User: What is the target, and where does the binder sit on it?

Advisor: It is a DUF6869 domain-containing protein from Iodobacter, possibly just one domain. The site spans helices and nearby loops, mixing aromatic side chains with acidic ones.

User: Here is the target: MNQPPVISPELISAWIKIQHAGAESEIADQLWWAWEEVFFFSQKNPEHTFAFILATLREDSSNKIMANLSAGPLEDLIENFGESMIEKIEQEAKTNPLFASLLGGVWQGSTPDEIWSRVTAAWDRRGWDGLPDE

And the starting nanobody: QVQLQESGGGLVQPGGSLRLSCAASGSVSNIDLMGWYRQAPGKQREPVAISASPKKIMYAEPVKGRFTISRDNAQNKVYLQMNSLKPEDTAVYYCWLRLRPPHLKSWGQGTQVTVSS

Computed backbone of the complex, before any changes:
């Protein structure tokens, strides 16, 4: 629970390649294991998901990665695990301007209003005009 | 808006089979993920079978080899063929999809599957 997770550089690179190439691409077919791994831990393991998001953001902060991280794993993290993760999210947003910007692409979905108000207080939505075209 | 309607649940004996069906209506042209979750009594809802494309299908470990997801794109339907059913498969099964664009996640109301004597 409190141990920092180790996120494989191979996983990060593979996931990034899928996002740039598109889910229906041959690259996505070849790298399916990365999609599966990220999807599953985003549903069950908030610490892994948070570590993945930060490591991926350090590797690639292009518009497509920002859009897909925010509307994918980060949104799932907040929606599924917001109560346990909101303080870490707030602290990261205070010290990492790129993460504060990433947060601006998250949609509320089923996130409870009290958690959502804290997300919106922490984000930086300058530069967001909505989600990029995929 | 997207609306999802499940059907095909019911009571079945261990070792039996069921086929769940889900009809999607509304603006469904840009589905990037589609599939099935389940929720057993007292447990969190969990993914069962998720399709990112016809060839990129993921199954939860307890159902691998027993369950098969498939699509009928002409009718906007997705199916879950459930074979060799076990009592631990008892749950409410939910159809689920994600669109991009627009950014939208949608859930069905669920269909009960009960595997018992």
């Amino acid at each position: 629970m409190n141990q920092p997770p180790v996120i494989s550089p191979e996983l990060i690179s593979a996931w990034i390649k899928i996002q740039h190439a598109g889910a229906e691409s041959e690259i996505a077919d070849q790298l399916w294991w990365a999609w599966e791994e990220v999807f599953f831990f985003s549903q069950k393991n908030p610490e892994h998901t948070f570590a993945f998001i930060l490591a991926t953001l350090r590797e690639d902060s292009s518009n497509k990665i920002m859009a897909n991280l925010s509307a994918g794993p980060l949104e799932d993290l907040i929606e599924n695990f917001g109560e346990s993760m909101i303080e870490k999210i707030e602290q990261e947003a205070k010290t990492n301007p790129l993460f504060a910007s990433l947060l601006g692409g998250v949609w509320q979905g089923s996130t409870p209003d009290e958690i959502w108000s804290r997300v919106t207080a922490a984000w930086d939505r300058r530069g967001w005009d909505g989600l990029p075209d995929e | 808006q997207v609306q999802l309607q499940e059907s095909g649940g019911g009571l079945v004996q261990p070792g039996g089979s069921l086929r769940l069906s889900c009809a999607a209506s509304g603006s469904v042209s840009n589905i990037d993920l589609m599939g099935w979750y389940r929720q057993a009594p007292g447990k969190q809802r969990e993914p069962v079978a998720i399709s990112a494309s016809p060839k990129k299908i993921m199954y939860a470990e307890p159902v691998k080899g027993r369950f098969t997801i498939s699509r009928d794109n002409a009718q906007n339907k997705v199916y879950l063929q459930m074979n060799s059913l076990k009592p631990e498969d008892t749950a409410v099964y939910y159809c689920w999809l994600r669109l991009r664009p627009p950014h939208l996640k949608s859930w069905g109301q669920g269909t009960q599957v009960t595997v018992s004597s």

How should I read the results?

Advisor: Structures and outcomes alike come from a prediction model, so real binding may differ. Numbering runs sequentially along each chain, without an antibody scheme. Each design alters the running best, initially the starting nanobody.

User: What happens with Lys55 to Arg and Met58 to Ala in CDR2, plus His103 to Arg in CDR3?

Advisor: Lys55 has no steady partner. Met58 lies against the target's Trp32, Trp35, Glu36, Phe39 and Phe40, while His103 hydrogen-bonds to Glu75 and touches Trp107. The design ranks higher, so all three changes carry forward. Arg55 forms a salt bridge with Asp29, and Ala58 keeps only Glu36 and Phe40. Arg103 pairs with Glu75, rests against Ala71 and Trp107, and hydrogen-bonds to the Gly105 backbone. Long cationic side chains probably suit this acidic surface, though no change is tested alone.

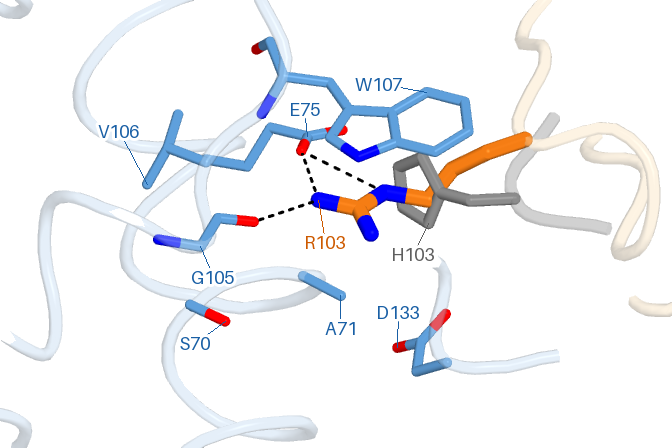
His103 to Arg near the target's Glu75, Gly105 and Trp107, with the old side chain gray, the new one orange and target residues blue. Only one of the repeated predictions is pictured each time, with dashes for its possible hydrogen bonds; only those that persist from model to model count as bonds in the text.

User: How about Ala58 to Val with Pro101 to Ile?

Advisor: Ala58 meets the target's Glu36 and Phe40, and Pro101 in CDR3 grazes Glu134. This pair is predicted to weaken binding. Val58 adds Trp32 and Trp35, but Ile101 finds no steady partner, and the binder's Ala60 loses the target's Phe40. Extra bulk at 58 may unsettle neighboring contacts.

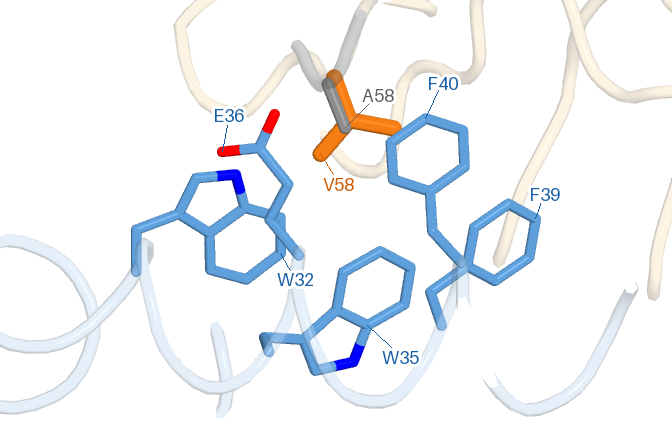
Ala58 to Val beside the target's Trp32, Trp35, Glu36 and Phe40.

User: And Ala58 to Met, Arg100 to Ala and Arg103 to Tyr?

Advisor: Ala58 touches the target's Glu36 and Phe40, Arg100 in CDR3 hydrogen-bonds to the Ala71 backbone, and Arg103 pairs with Glu75. The design ranks far lower. The nanobody shifts, with Met58 against Phe39 and Phe40, Ala100 unengaged, and Tyr103 beside Ala67, Asn68 and Ala71. Losing both arginines plausibly loosens CDR3's hold.

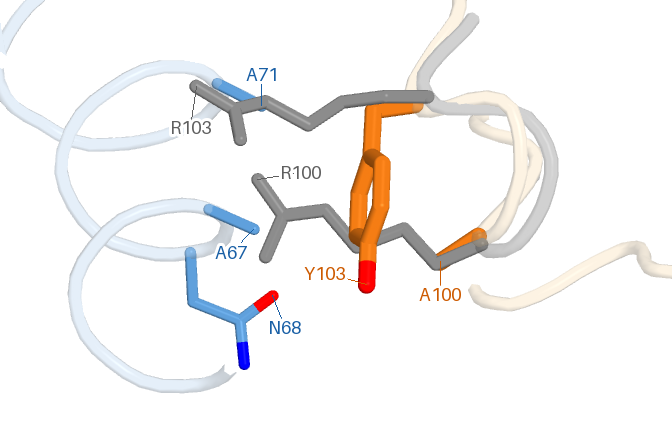
Arg103 to Tyr and Arg100 to Ala near the target's Ala67, Asn68 and Ala71, with the old binder laid onto the new pose.

User: What about Lys56 to Ala and Arg100 to Phe?

Advisor: Lys56 in CDR2 forms a salt bridge with the target's Asp29, hydrogen-bonds to the Ala23 backbone and leans on Trp32. Arg100 bonds to Ala71. These changes come out far behind in the prediction. Ala56 only brushes Ala23, and Phe100 touches Ala71 without a hydrogen bond. Neither side chain can donate one, a likely cost.

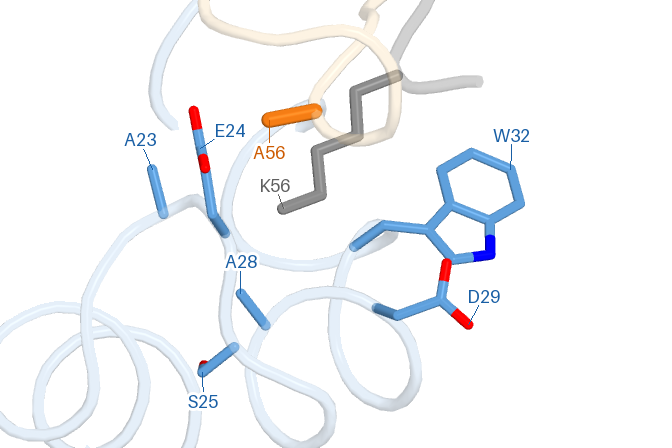
Lys56 to Ala near the target's Ala23, Asp29 and Trp32.

User: Take Ile50 to Leu, Tyr59 to His and Arg103 to Lys.

Advisor: In CDR2, Ile50 rests on the target's Phe39 and Tyr59's backbone bonds to Glu36. Arg103 links Glu75 and Gly105. The combination is predicted to destabilize the complex greatly. Leu50 keeps Phe39, but His59 loses the backbone bond. Lys103 retains the salt bridge without bonding to Gly105, suggesting that charge alone may not replace arginine's wider hydrogen bonding.

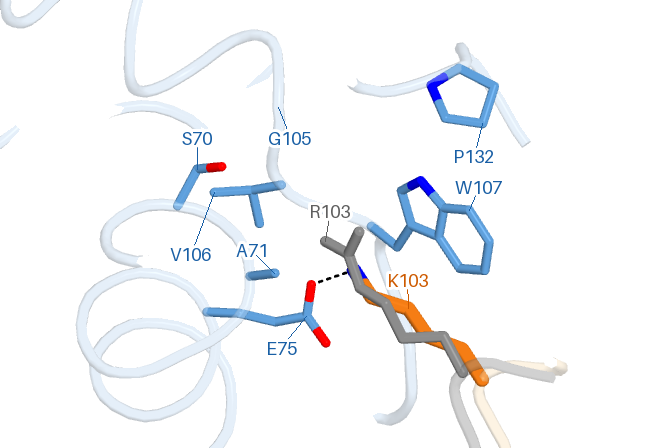
Arg103 to Lys near the target's Glu75, Gly105 and Trp107.

User: What do Ala58 to Leu and Tyr59 to Leu do?

Advisor: Ala58 sits by the target's Glu36 and Phe40, and Tyr59's backbone bonds to Glu36. Together the changes are predicted to be harmful. Leu58 adds Trp35 and Phe39, but Glu36 loses both that backbone bond and a salt bridge from the binder's Lys64. Added hydrophobic contact apparently fails to compensate.

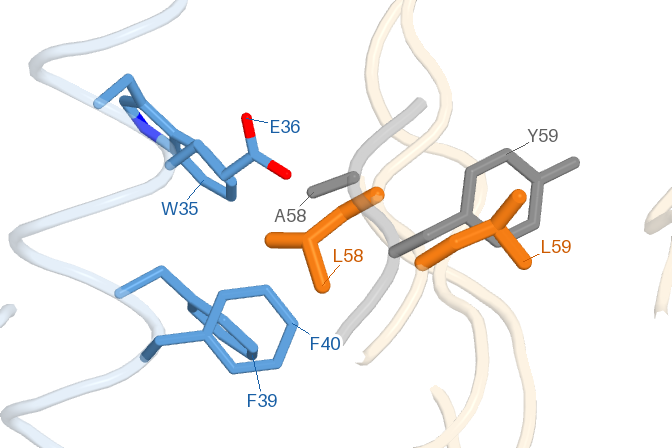
Ala58 to Leu and Tyr59 to Leu facing the target's Trp35, Glu36, Phe39 and Phe40.

User: How do Lys56 to Asn, Arg100 to Ile and Arg103 to Leu fare?

Advisor: The old residues engage the target's Asp29, Ala71 and Glu75, respectively. This design ranks lower. Asn56 hydrogen-bonds to Ala23 and Asp29 and keeps Trp32, but Ile100 merely skims Asn68, and Leu103 retains only Ala71. Removing so much positive charge probably suits the acidic site poorly.

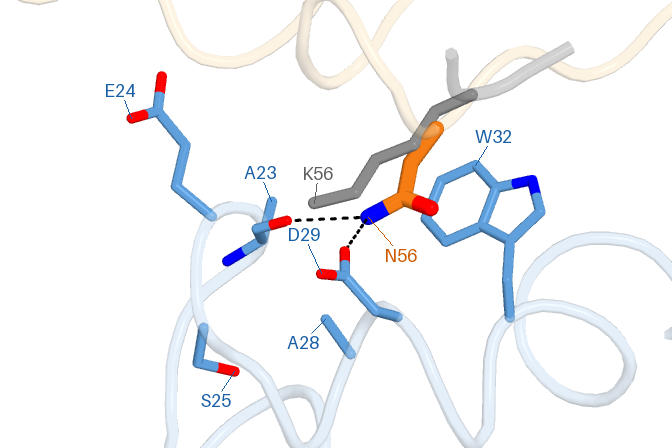
Lys56 to Asn near the target's Ala23, Asp29 and Trp32.

User: And Ile50 to Tyr, Arg100 to Ser and Arg103 to Gly?

Advisor: Ile50 contacts the target's Phe39, while the arginines hold Ala71 and Glu75. The design comes out far behind in the prediction, with no reliable placement on the target. Crowding at 50 and lost CDR3 bonds are possible causes, but there are no new contacts to judge by.

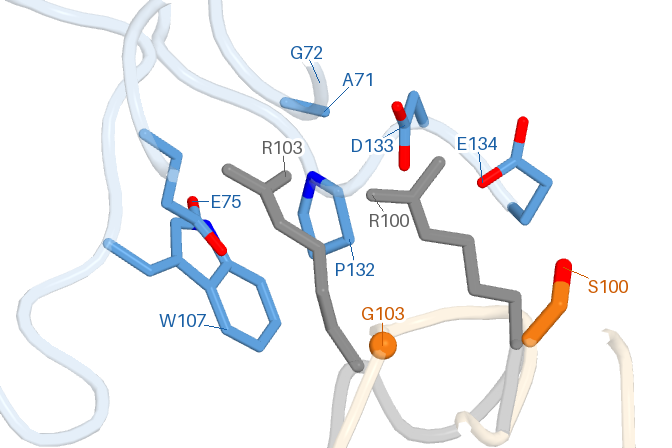
Arg103 to Gly and Arg100 to Ser near the target's Ala71, Glu75 and Trp107, with the variant laid onto the earlier pose.

User: What of Ile50 to Met with Arg55 to His?

Advisor: Ile50 lies against the target's Phe39, and Arg55 pairs with Asp29. Binding is predicted to weaken. Met50 still meets Phe39, whereas His55, shorter and mostly neutral, has no lasting contact. The missing salt bridge may explain the decline.

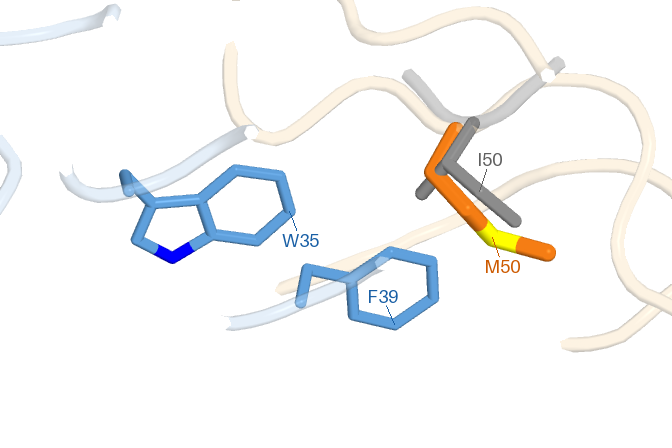
Ile50 to Met beside the target's Trp35 and Phe39.

User: Consider Leu33 to Val, Arg100 to His and Lys105 to Tyr.

Advisor: Leu33 in CDR1 touches the target's Trp35, and Arg100 bonds to Ala71. The binder's Lys105, in CDR3, forms salt bridges with Glu75, Asp76 and Glu79. The result ranks far lower, and its binding position is uncertain. Tyrosine cannot balance that acidic cluster, which may contribute.

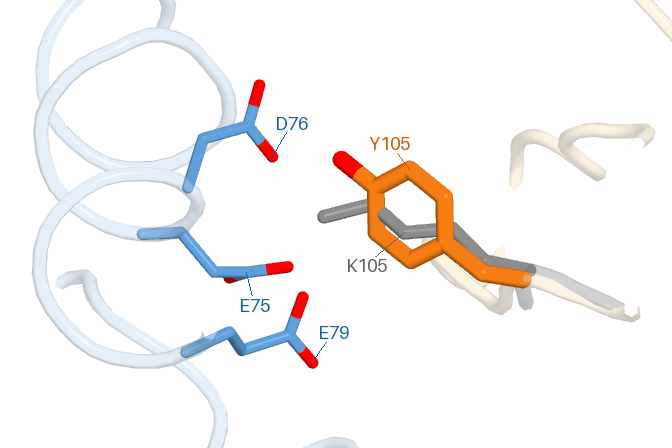
Lys105 to Tyr near the target's Glu75, Asp76 and Glu79, with the variant laid onto the earlier pose.

User: What about Leu33 to Asn, Arg55 to Gly and Ala58 to Gly?

Advisor: Leu33 meets the target's Trp35, Arg55 pairs with Asp29, and Ala58 touches Glu36 and Phe40. The set is predicted to destabilize the complex. Asn33 and Gly58 hardly reach their partners, and Gly55 has none. Lost packing, lost charge and glycine's flexibility could all matter.

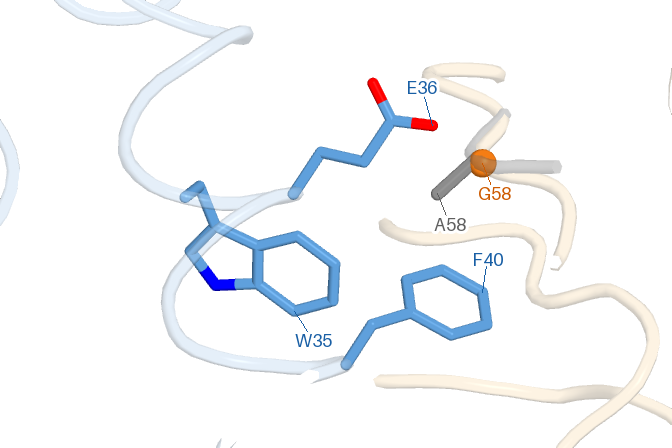
Ala58 to Gly near the target's Trp35, Glu36 and Phe40.

User: And Lys56 to Met with Ala58 to Arg?

Advisor: Lys56 bonds to the target's Ala23 and Asp29, and Ala58 adjoins Glu36 and Phe40. The pair is predicted to be very harmful, leaving no trustworthy model of the complex. Methionine cannot make lysine's polar bonds, and arginine may be too bulky at 58, though both reasons are conjecture.

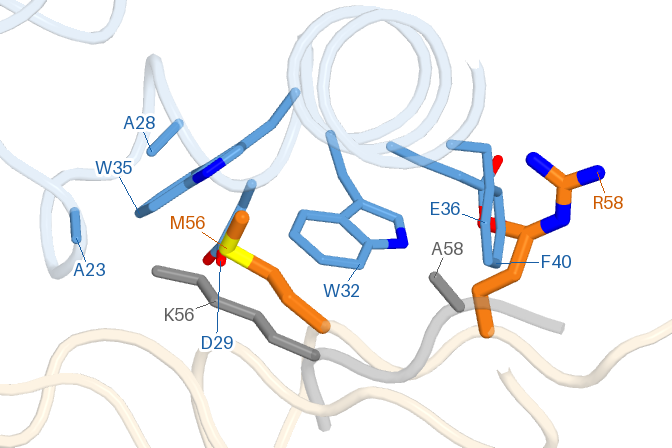
Lys56 to Met and Ala58 to Arg near the target's Asp29, Trp32, Glu36 and Phe40.

User: How about Ala52 to Leu, Lys56 to Leu and Trp96 to Ile?

Advisor: Ala52 in CDR2 grazes the target's Trp32, Lys56 bonds to Ala23 and Asp29, and Trp96 in CDR3 touches Phe39. This design ranks lower. Leu52 reaches Ala23 and Trp35, Leu56 lies against Trp32 and Trp35, and Ile96 loses contact. The binder's Leu33 also leaves Trp35. Nonpolar contacts seem a poor trade for the bonds at 56.

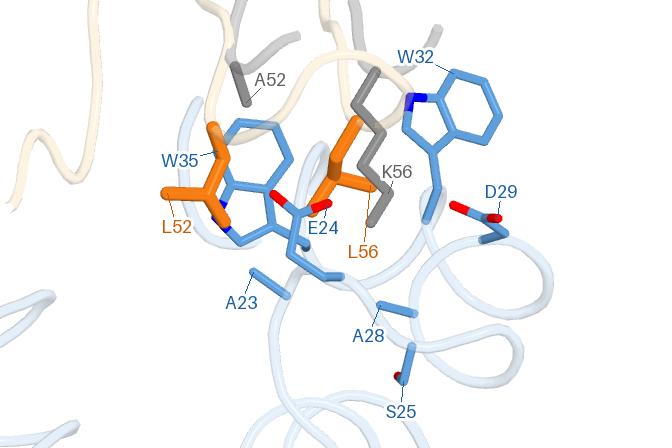
Lys56 to Leu and Ala52 to Leu near the target's Ala23, Asp29, Trp32 and Trp35.

User: What happens with Lys56 to His and Pro101 to Tyr?

Advisor: Lys56 engages the target's Ala23, Asp29 and Trp32, while Pro101 brushes Glu134. The pair is predicted to strengthen binding and joins the running best. His56 hydrogen-bonds to Ala23 and Asp29 and touches Ala28 and Trp32, and the binder's Arg55 gains a bond to the Glu24 backbone. Yet Tyr101 has no steady partner and Arg100 lets go of Ala71, so the contacts do not clearly explain the gain.

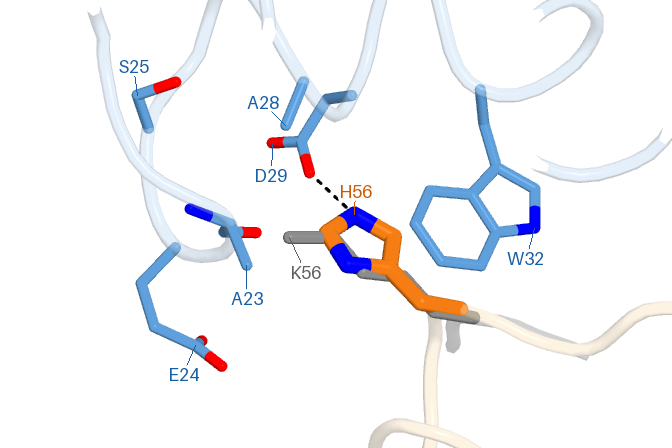
Lys56 to His near the target's Ala23, Ala28, Asp29 and Trp32.

User: And His56 to Lys with Ile57 to Leu?

Advisor: His56 bonds to the target's Ala23 and Asp29, and Ile57 in CDR2 bonds through its backbone to Trp32. The design comes out ahead in the prediction, so both changes stay. Lys56 restores the Asp29 salt bridge and keeps Ala23, Ala28 and Trp32, while Leu57 preserves the backbone bond. The recovered charge may help, but leucine's share cannot be separated.

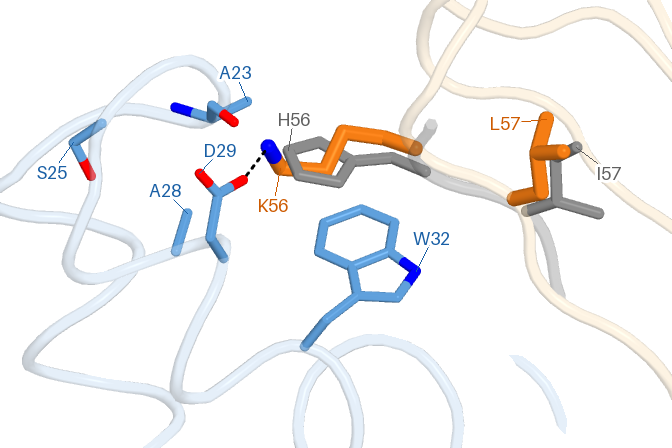
His56 to Lys and Ile57 to Leu near the target's Ala23, Asp29 and Trp32.

User: Which design is best overall?

Advisor: That last one, which ranks far higher than the start and has a confidently predicted interface: QVQLQESGGGLVQPGGSLRLSCAASGSVSNIDLMGWYRQAPGKQREPVAISASPRKLAYAEPVKGRFTISRDNAQNKVYLQMNSLKPEDTAVYYCWLRLRYPRLKSWGQGTQVTVSS

It carries Lys55 to Arg, Ile57 to Leu, Met58 to Ala, Pro101 to Tyr and His103 to Arg. In its final model, Tyr101 touches the target's Trp107.

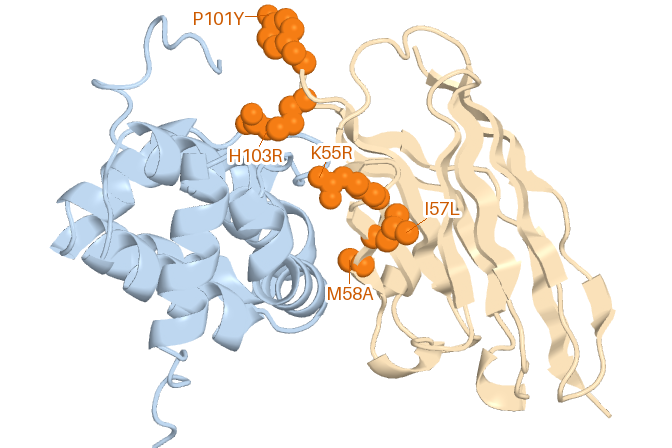
The whole final complex, with the target pale blue, the binder pale orange and side chains that differ from the start as orange spheres.

User: So what does this target want from a binder?

Advisor: The predictions favor positive charges flanking a hydrophobic center, although grouped changes leave individual roles uncertain. On one side, the binder's Arg55 and Lys56 meet the target's Asp29, with histidine also workable at 56. On the other, the binder's Arg103 engages the target's Glu75, Gly105 and Trp107, and its Lys105 pairs with Asp76 and Glu79.

Between them, the binder's Leu33, Ile50 and Trp96 cover the target's Trp35 and Phe39. Small alanine is favored at 58, between the backbone bonds from binder positions 57 and 59 to the target's Trp32 and Glu36.

The predictions argue against nonpolar residues at 56, bulk or glycine at 58, replacing Tyr59, and stripping charge from 55, 103 or 105. Every design replacing Arg100 also ranks lower, though its own target contact appears dispensable.